Designing a minibinder against a Flavonifractor sigma-70 region 2 protein

The target is an RNA polymerase sigma-70 region 2 domain-containing protein from an unclassified Flavonifractor, and the sequence may represent just one domain. The site is a helical surface mixing aromatic and aliphatic side chains with charged and polar ones.

Target sequence: MSSMFRVTHDTKHADLPEILALSRTKNPTGFELLYARYYRLLFSTAYMVLRQESDAMDAVQNAALRLYTMDESLFPSDHELTWLHMVVKNEALMVLRKKKPEFRG

Starting binder: DDDEELLRILKRFRQFFQEMLMELMEEEEENGEEGDEEGEIEARFFFHQIDRLDSMIEELARQ

Predicted complex (target, then binder):
């Protein structure tokens, strides 16, 4: 039994610029590689905010979709992993706000 | 236009998860009872992704 969730190359993150470049050019391989290689990391980021599995999965999916819908000028030139964490965290906060209307100031 | 591009992206994401789910289900058939908690978690993960993408696709098609 093999799981795509176990394939993570977290020690170097050398492939992330390539994955983001694929996403920036709307190549679906970027999405596939993001999930295959980074899902656990992104899920952990969202889960630290949301503390709910289904919500965290939603936030990661939202973040992946944003990589395919955002203006290409918004992609980072460096610090790609930190930037990706912020994209996921922002999506997690948006999910949290929708579930708890009292937070919508 | 932007809506057509978004619809295409959603369908491609859905296809990816559908293919992963199909692969998982074929593996479980071969193993029978050896499908375990991890396999059930993966199946629920893929179903969740697909269901959510289907909802987005349907919503976009209504607009």
């Amino acid at each position: 039994m093999s799981s795509m969730f176990r394939v993570t190359h977290d020690t170097k993150h050398a492939d992330l610029p390539e994955i983001l470049a694929l996403s920036r050019t709307k190549n679906p391989t970027g999405f596939e590689l993001l999930y295959a290689r980074y899902y656990r990391l992104l899920f952990s980021t969202a889960y630290m905010v949301l503390r709910q599995e289904s919500d965290a999965m939603d936030a990661v999916q939202n973040a992946a979709l944003r990589l395919y819908t955002m203006d290409e000028s918004l992609f980072p030139s460096d610090h790609e992993l930190t930037w990706l964490h912020m994209v996921v965290k922002n999506e997690a906060l948006m999910v949290l706000r929708k579930k708890k209307p009292e937070f919508r100031g | 236009d932007d809506d057509e591009e978004l619809l295409r992206i959603l369908k491609r994401f859905r296809q990816f998860f559908q293919e992963m789910l199909m692969e998982l289900m074929e593996e479980e058939e071969e193993n029978g009872e050896e499908g375990d908690e991890e396999g059930e978690i993966e199946a629920r993960f893929f179903f969740h992704q697909i269901d959510r993408l289907d909802s987005m696709i349907e919503e976009l098609a209504r607009q």

The 63-residue binder presents two helices to this surface. Every structure and outcome here is computed, and nothing has been measured. Each trial makes replacements in the best binder so far, the template, and is compared with it.

The first trial makes Phe16Tyr in the binder's first helix and Glu42Val in its second. Phe16 rests against target Phe31 and Glu32, while Glu42 hydrogen bonds to target Ser3 and touches Phe5. With these replacements, predicted binding should strengthen, and this becomes the template. Tyr16 keeps the old contacts, adds target Phe5 and hydrogen bonds to the Arg6 backbone, while Val42 meets target Met4. Binder Met20 and Glu23 also reach Arg6. A better hold on the target's N-terminal segment may explain the gain, though neither replacement is isolated.

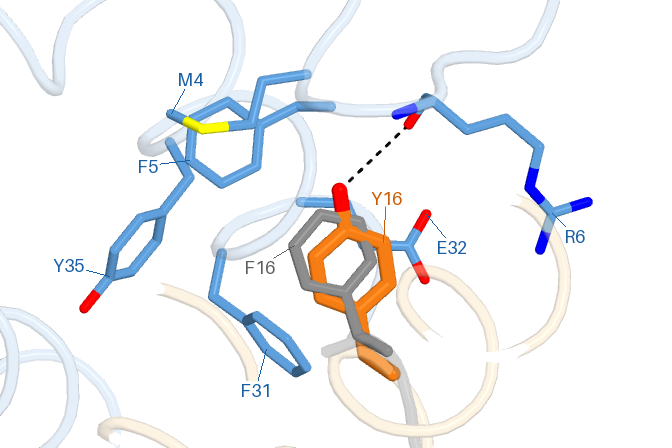
Phe16Tyr near target Phe5, Arg6, Phe31 and Glu32, with the old side chain gray, the new one orange and target residues blue. In every panel, a dashed line is a polar contact in that particular model; the text follows the consensus of the predictions, so the two can differ.

Next come Glu5Lys, Arg12Lys and Ile41Phe. In the first helix, Glu5 forms a salt bridge with target Lys26 and Arg12 lies against target Pro28; Ile41, in the second, has no stable partner. Predicted affinity falls far below the template's. The binder shifts and Phe41 reaches target Arg40, Phe43 and Met57, but neither lysine finds a partner and the Arg6 contacts go. Losses along the first helix probably outweigh the new packing.

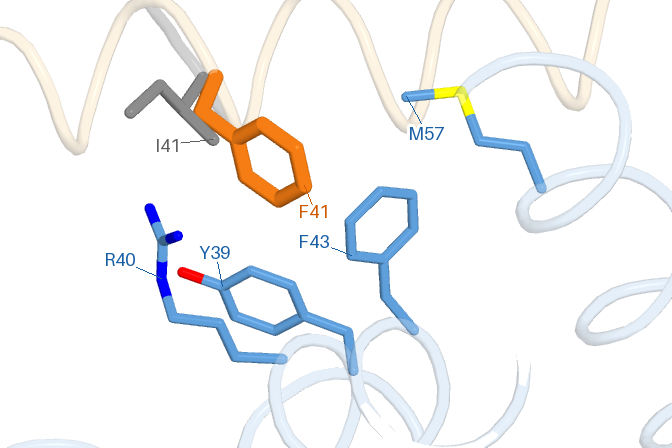
Ile41Phe near target Tyr39, Arg40, Phe43 and Met57, with the old binder superposed on the new pose.

Gly35Glu, in the binder's loop, and Glu40Gln, in its second helix, alter residues with no lasting target contact. Modelled binding moves neither up nor down appreciably, and the template stays. The new side chains also find no partner, which probably explains the indifference.

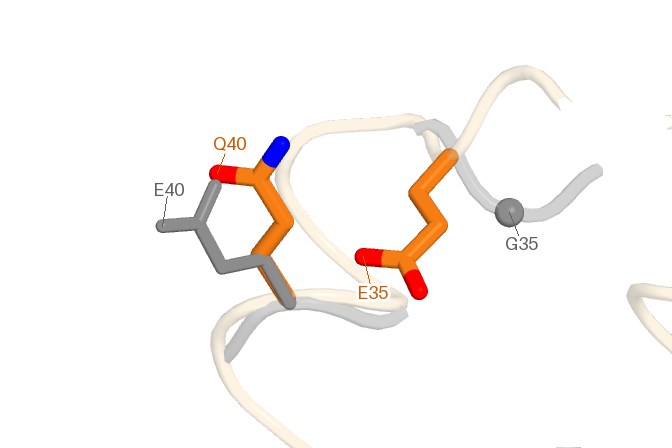
Gly35Glu and Glu40Gln, with the old binder superposed on the new pose and no target residue near enough to draw.

The following trial combines Arg12Lys, Phe13Met and Ala61Glu. Arg12 touches target Pro28, Phe13 nestles among target Phe31, Ala64, Leu65 and Tyr68, and Ala61, late in the second helix, makes no contact. Predicted binding should weaken greatly, and no reliable complex emerges. Flexible methionine may fill that hydrophobic patch less well than a ring, but the blame cannot be apportioned.

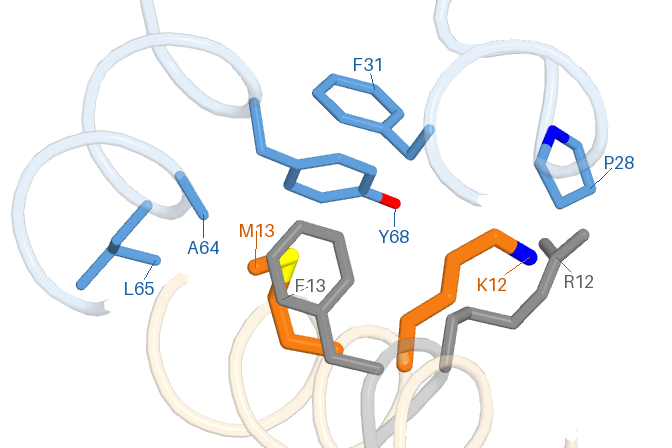
Phe13Met and Arg12Lys near target Pro28, Phe31, Ala64, Leu65 and Tyr68.

Ile9Ala and Glu19Arg both lie in the first helix, where Ile9 leans on target Tyr68 and Glu19 has no regular partner. Computed affinity is much diminished against the template. Ala9 still touches Tyr68 and Arg19 pairs with target Glu32, but the binder's contacts with Arg6 disappear. The new salt bridge seemingly cannot repay that loss and the smaller side chain at position 9.

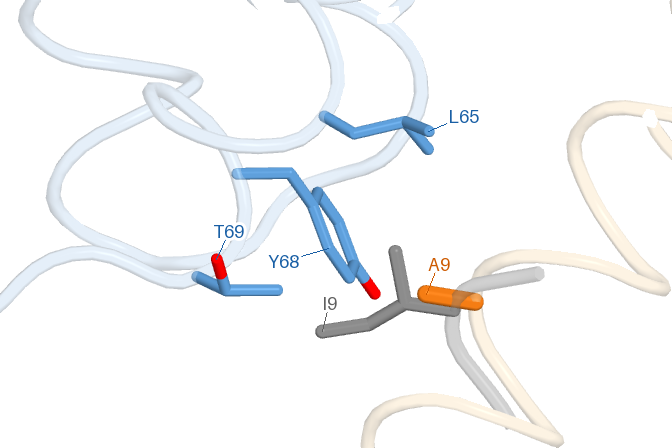
Ile9Ala near target Leu65, Tyr68 and Thr69.

Leu6Ala, Phe13Met and Gln49Asp are tried together. Leu6 only grazes target Thr69, Phe13 fills the patch beside target Phe31, and Gln49, in the second helix, hydrogen bonds to target Gln61. Modelled binding moves sharply downward, with no dependable placement of the binder. Losing the ring could contribute, as could putting a shorter, charged side chain near the target's acidic Asp58.

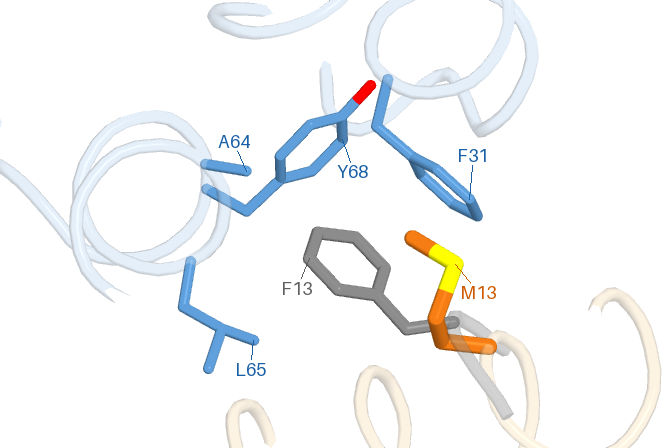
Phe13Met near target Phe31, Ala64, Leu65 and Tyr68, with the variant superposed on the template's pose.

Another trial joins Ile9Ala and Glu19Arg with Ile41Phe. Of the old residues, only Ile9 has a persistent contact, with target Tyr68. With all three applied, predicted binding should strengthen, and they enter the template. The binder shifts, setting Phe41 against target Phe43, Glu53 and Met57. Binder Glu38 and Arg44 form salt bridges with target Arg40 and Glu53, respectively, and Tyr16 trades its Arg6 hydrogen bond for one to the Glu32 backbone. Ala9 stays on Tyr68, and Arg19 is unpaired. Since the other two replacements fared badly on the same template, Phe41 makes the difference here, probably by anchoring the second helix on additional hydrophobic surface.

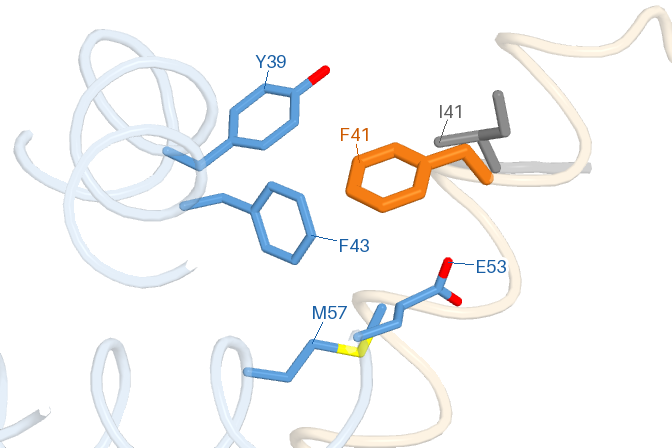
Ile41Phe near target Tyr39, Phe43, Glu53 and Met57, with the old binder superposed on the new pose.

Arg12Thr and Leu24Phe return to the first helix. Arg12 now both touches target Pro28 and pairs with Glu32, while Leu24 contacts target Met4. Predicted affinity is diminished relative to the template. The pose changes, Thr12 meets target Tyr68, and Phe24 has no stable partner. Short, neutral threonine cannot reproduce the salt bridge, a plausible part of the cost.

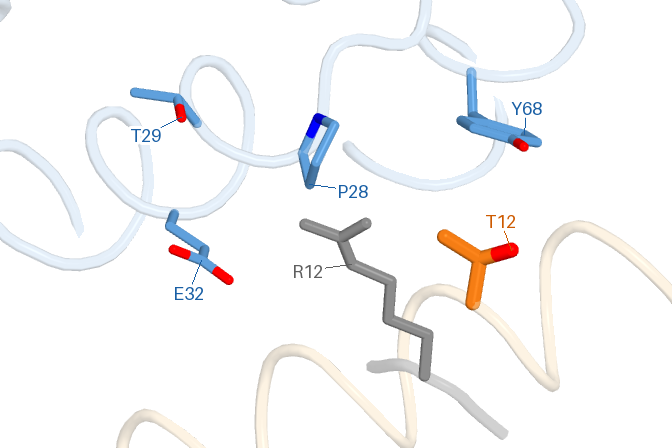
Arg12Thr near target Pro28, Thr29, Glu32 and Tyr68.

Arg12Pro, Gly35Glu and Val42Asp follow. Arg12 holds target Pro28 and Glu32, Gly35 is free in the loop, and Val42 now sits against target Tyr39. Modelled binding moves far downward, leaving no trustworthy pose. Gly35Glu was tolerated earlier, so suspicion falls on the others, especially proline, which removes the charge and tends to disrupt a helix.

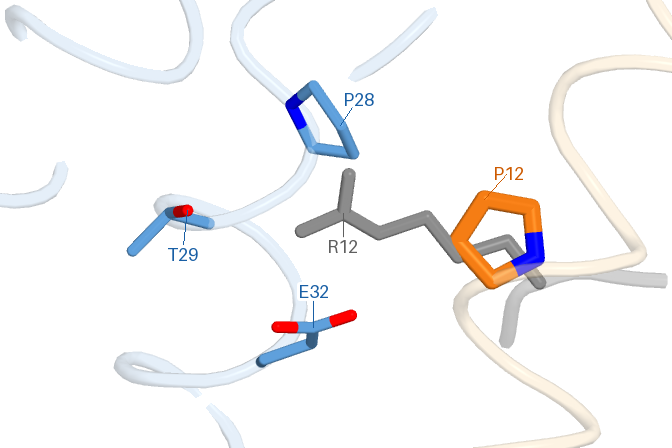
Arg12Pro near target Pro28, Thr29 and Glu32, with the variant superposed on the template's pose.

Arg12Met and Arg52Trp replace an arginine in each helix. Arg12 engages target Pro28 and Glu32; Arg52 forms a salt bridge with target Asp58 and hydrogen bonds to Gln61 and Asn62. Predicted binding should weaken severely, and the complex cannot be placed with confidence. Neither new side chain can pair with a carboxylate, and bulky tryptophan probably suits that polar cluster poorly.

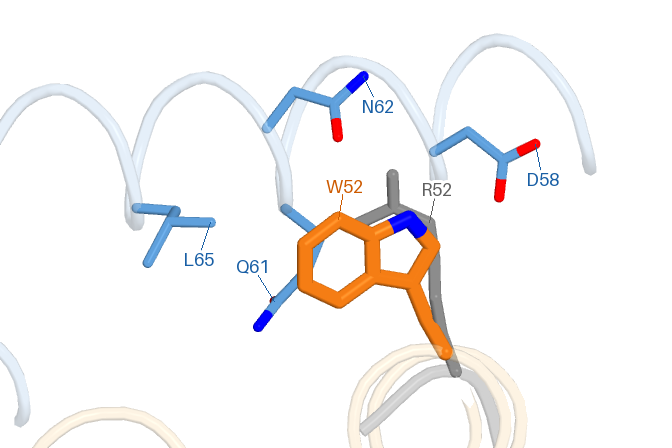
Arg52Trp near target Asp58, Gln61, Asn62 and Leu65.

The next pair is Tyr16Thr and Arg44Pro. Tyr16 lies along target Glu32 and hydrogen bonds to its backbone, while Arg44 pairs with target Glu53. Computed affinity falls far short of the template's, with no credible arrangement. Threonine lacks the ring's reach, and proline sacrifices a salt bridge while probably distorting the second helix; either might suffice.

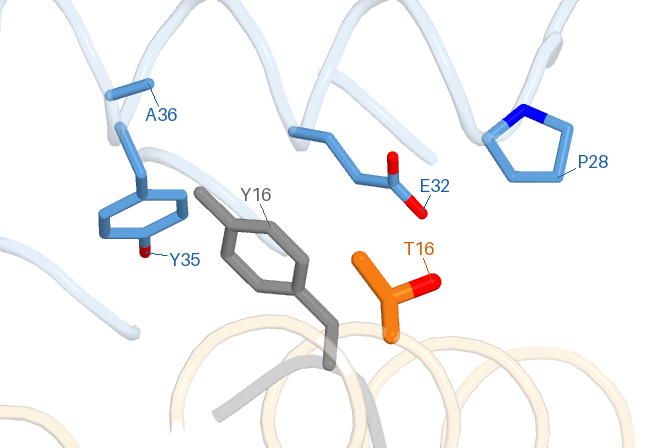
Tyr16Thr near target Pro28, Glu32, Tyr35 and Ala36.

Phe17Arg and Phe45Val each exchange a ring. Phe17, in the first helix, contacts target Phe31 and Tyr35; Phe45, in the second, contacts target Tyr35, Tyr39, Met57 and Val60. Modelled binding moves steeply downward, and no convincing pose remains. The likely problems are a charge introduced among aromatic residues and a cavity left by the smaller valine.

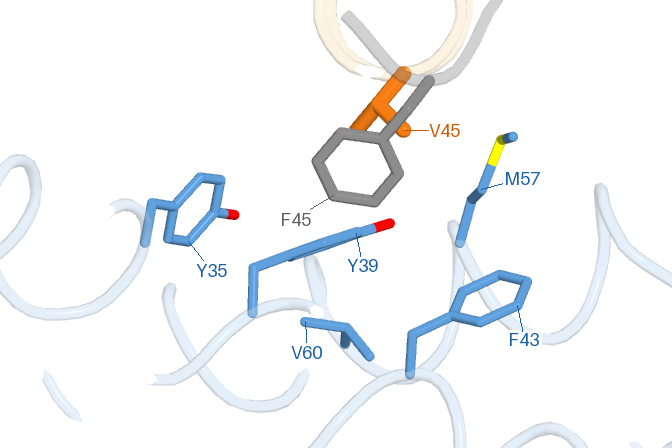
Phe45Val near target Tyr35, Tyr39, Phe43, Met57 and Val60.

Tyr16Phe is then paired with His48Gln. Tyr16 hydrogen bonds to the target's Glu32 backbone, while His48, in the second helix, touches target Ser54 and Met57 and hydrogen bonds to Asp58 and the Ser54 backbone. Predicted binding should persist about unchanged, so the template stands. Phe16 contacts Glu32 and Tyr35, and Gln48 preserves histidine's interactions. In this pose the hydroxyl appears dispensable, and an amide seems able to substitute for the imidazole.

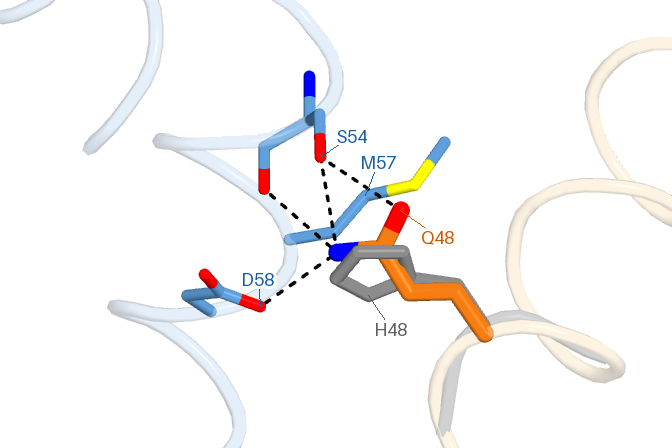
His48Gln near target Ser54, Met57 and Asp58.

Leu24His and Asp51Asn alter one position in each helix. Leu24 touches target Met4, and Asp51 has no consistent partner. Predicted affinity improves over the template, and both replacements are carried forward. Neither new residue makes a stable target contact, so the contacts do not explain the gain.

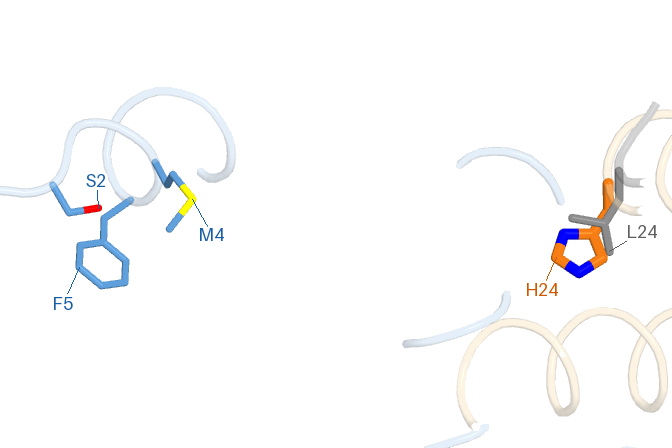
Leu24His near target Ser2, Met4 and Phe5.

Arg8Ser, Phe13Met and Met56Leu come next. Arg8, in the first helix, has no partner; Phe13 contacts target Pro28, Phe31, Leu65 and Tyr68; and Met56, in the second helix, rests on Leu65. Modelled binding moves a long way downward. Ser8 stays free, Met13 retains only Phe31 and Leu65, and Leu56 merely brushes target Gln61 and Leu65. Thinner packing across this hydrophobic patch is the likely cause.

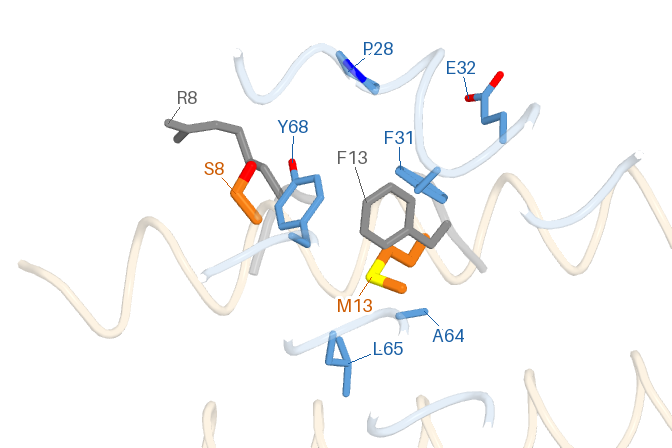
Phe13Met and Arg8Ser near target Pro28, Phe31, Glu32, Ala64, Leu65 and Tyr68.

Arg12Lys is now combined with Glu28Ala. Arg12 touches target Pro28, hydrogen bonds to Thr29 and pairs with Glu32, whereas binder Glu28, later in the same helix, has no partner. Predicted binding should weaken greatly. Neither new residue holds the target, although binder Arg19 picks up Glu32. Charge alone seems insufficient at position 12, perhaps because arginine's broad guanidinium group can serve several partners at once.

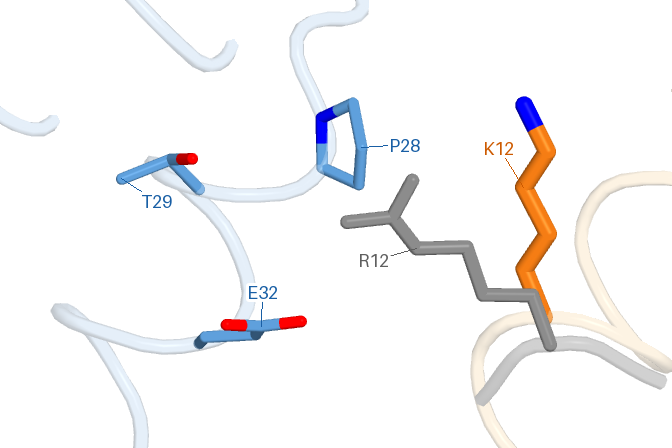
Arg12Lys near target Pro28, Thr29 and Glu32.

Asp3Lys, Arg12Lys and Val42Asp are applied together. Asp3, near the binder's N-terminus, is unengaged; Arg12 holds target Pro28, Thr29 and Glu32; and Val42 only skims target Tyr39 and Arg40. Computed affinity is far below the template's. Lys3 stays free, Lys12 turns to target Tyr68, and Asp42 hydrogen bonds to Tyr39 and pairs with Arg40. These additions apparently cannot offset losing arginine's contacts and those between binder Gln49 and target Tyr35.

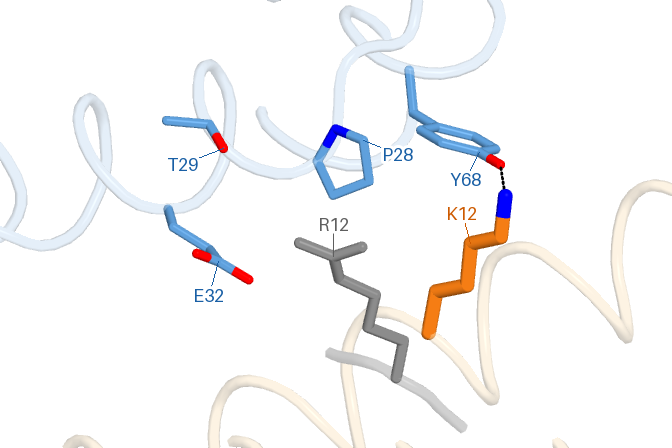
Arg12Lys near target Pro28, Thr29, Glu32 and Tyr68.

The best design overall carries Ile9Ala, Phe16Tyr, Glu19Arg, Leu24His, Ile41Phe, Glu42Val and Asp51Asn. It is predicted to bind far better than the starting binder, with a confidently modelled interface.

Final binder: DDDEELLRALKRFRQYFQRMLMEHMEEEEENGEEGDEEGEFVARFFFHQINRLDSMIEELARQ

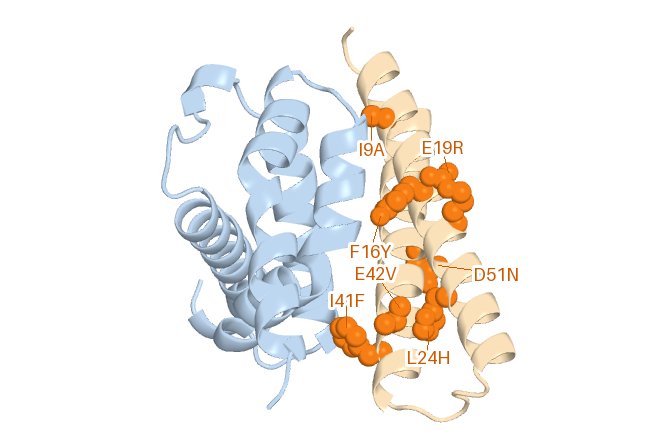
The final complex, with the target pale blue, the binder pale orange and side chains that differ from the start as orange spheres.

Against this target, the predictions favor an aromatic core. Binder Phe13 covers target Pro28, Phe31, Leu65 and Tyr68; Phe17 and Phe45 meet around target Tyr35; and Phe41 extends the packing to target Phe43 and Met57. Position 16 accepts tyrosine or phenylalanine, while binder Leu10 and Met56 add hydrophobic contact with target Leu65.

Around that core, they favor matched polar side chains: binder Arg12 for target Thr29 and Glu32, Arg44 for Glu53, Glu38 for Arg40, and Arg52 for Asp58, Gln61 and Asn62. Binder Gln49 hydrogen bonds to target Tyr35 and Gln61, and histidine or glutamine at position 48 serves target Ser54 and Asp58.

They disfavor replacing Arg12, even with lysine, trading the core rings for smaller or charged side chains, and putting proline in either helix, though these lessons all come from combined replacements. A new salt bridge does not guarantee better predicted binding when established contacts are lost along the way.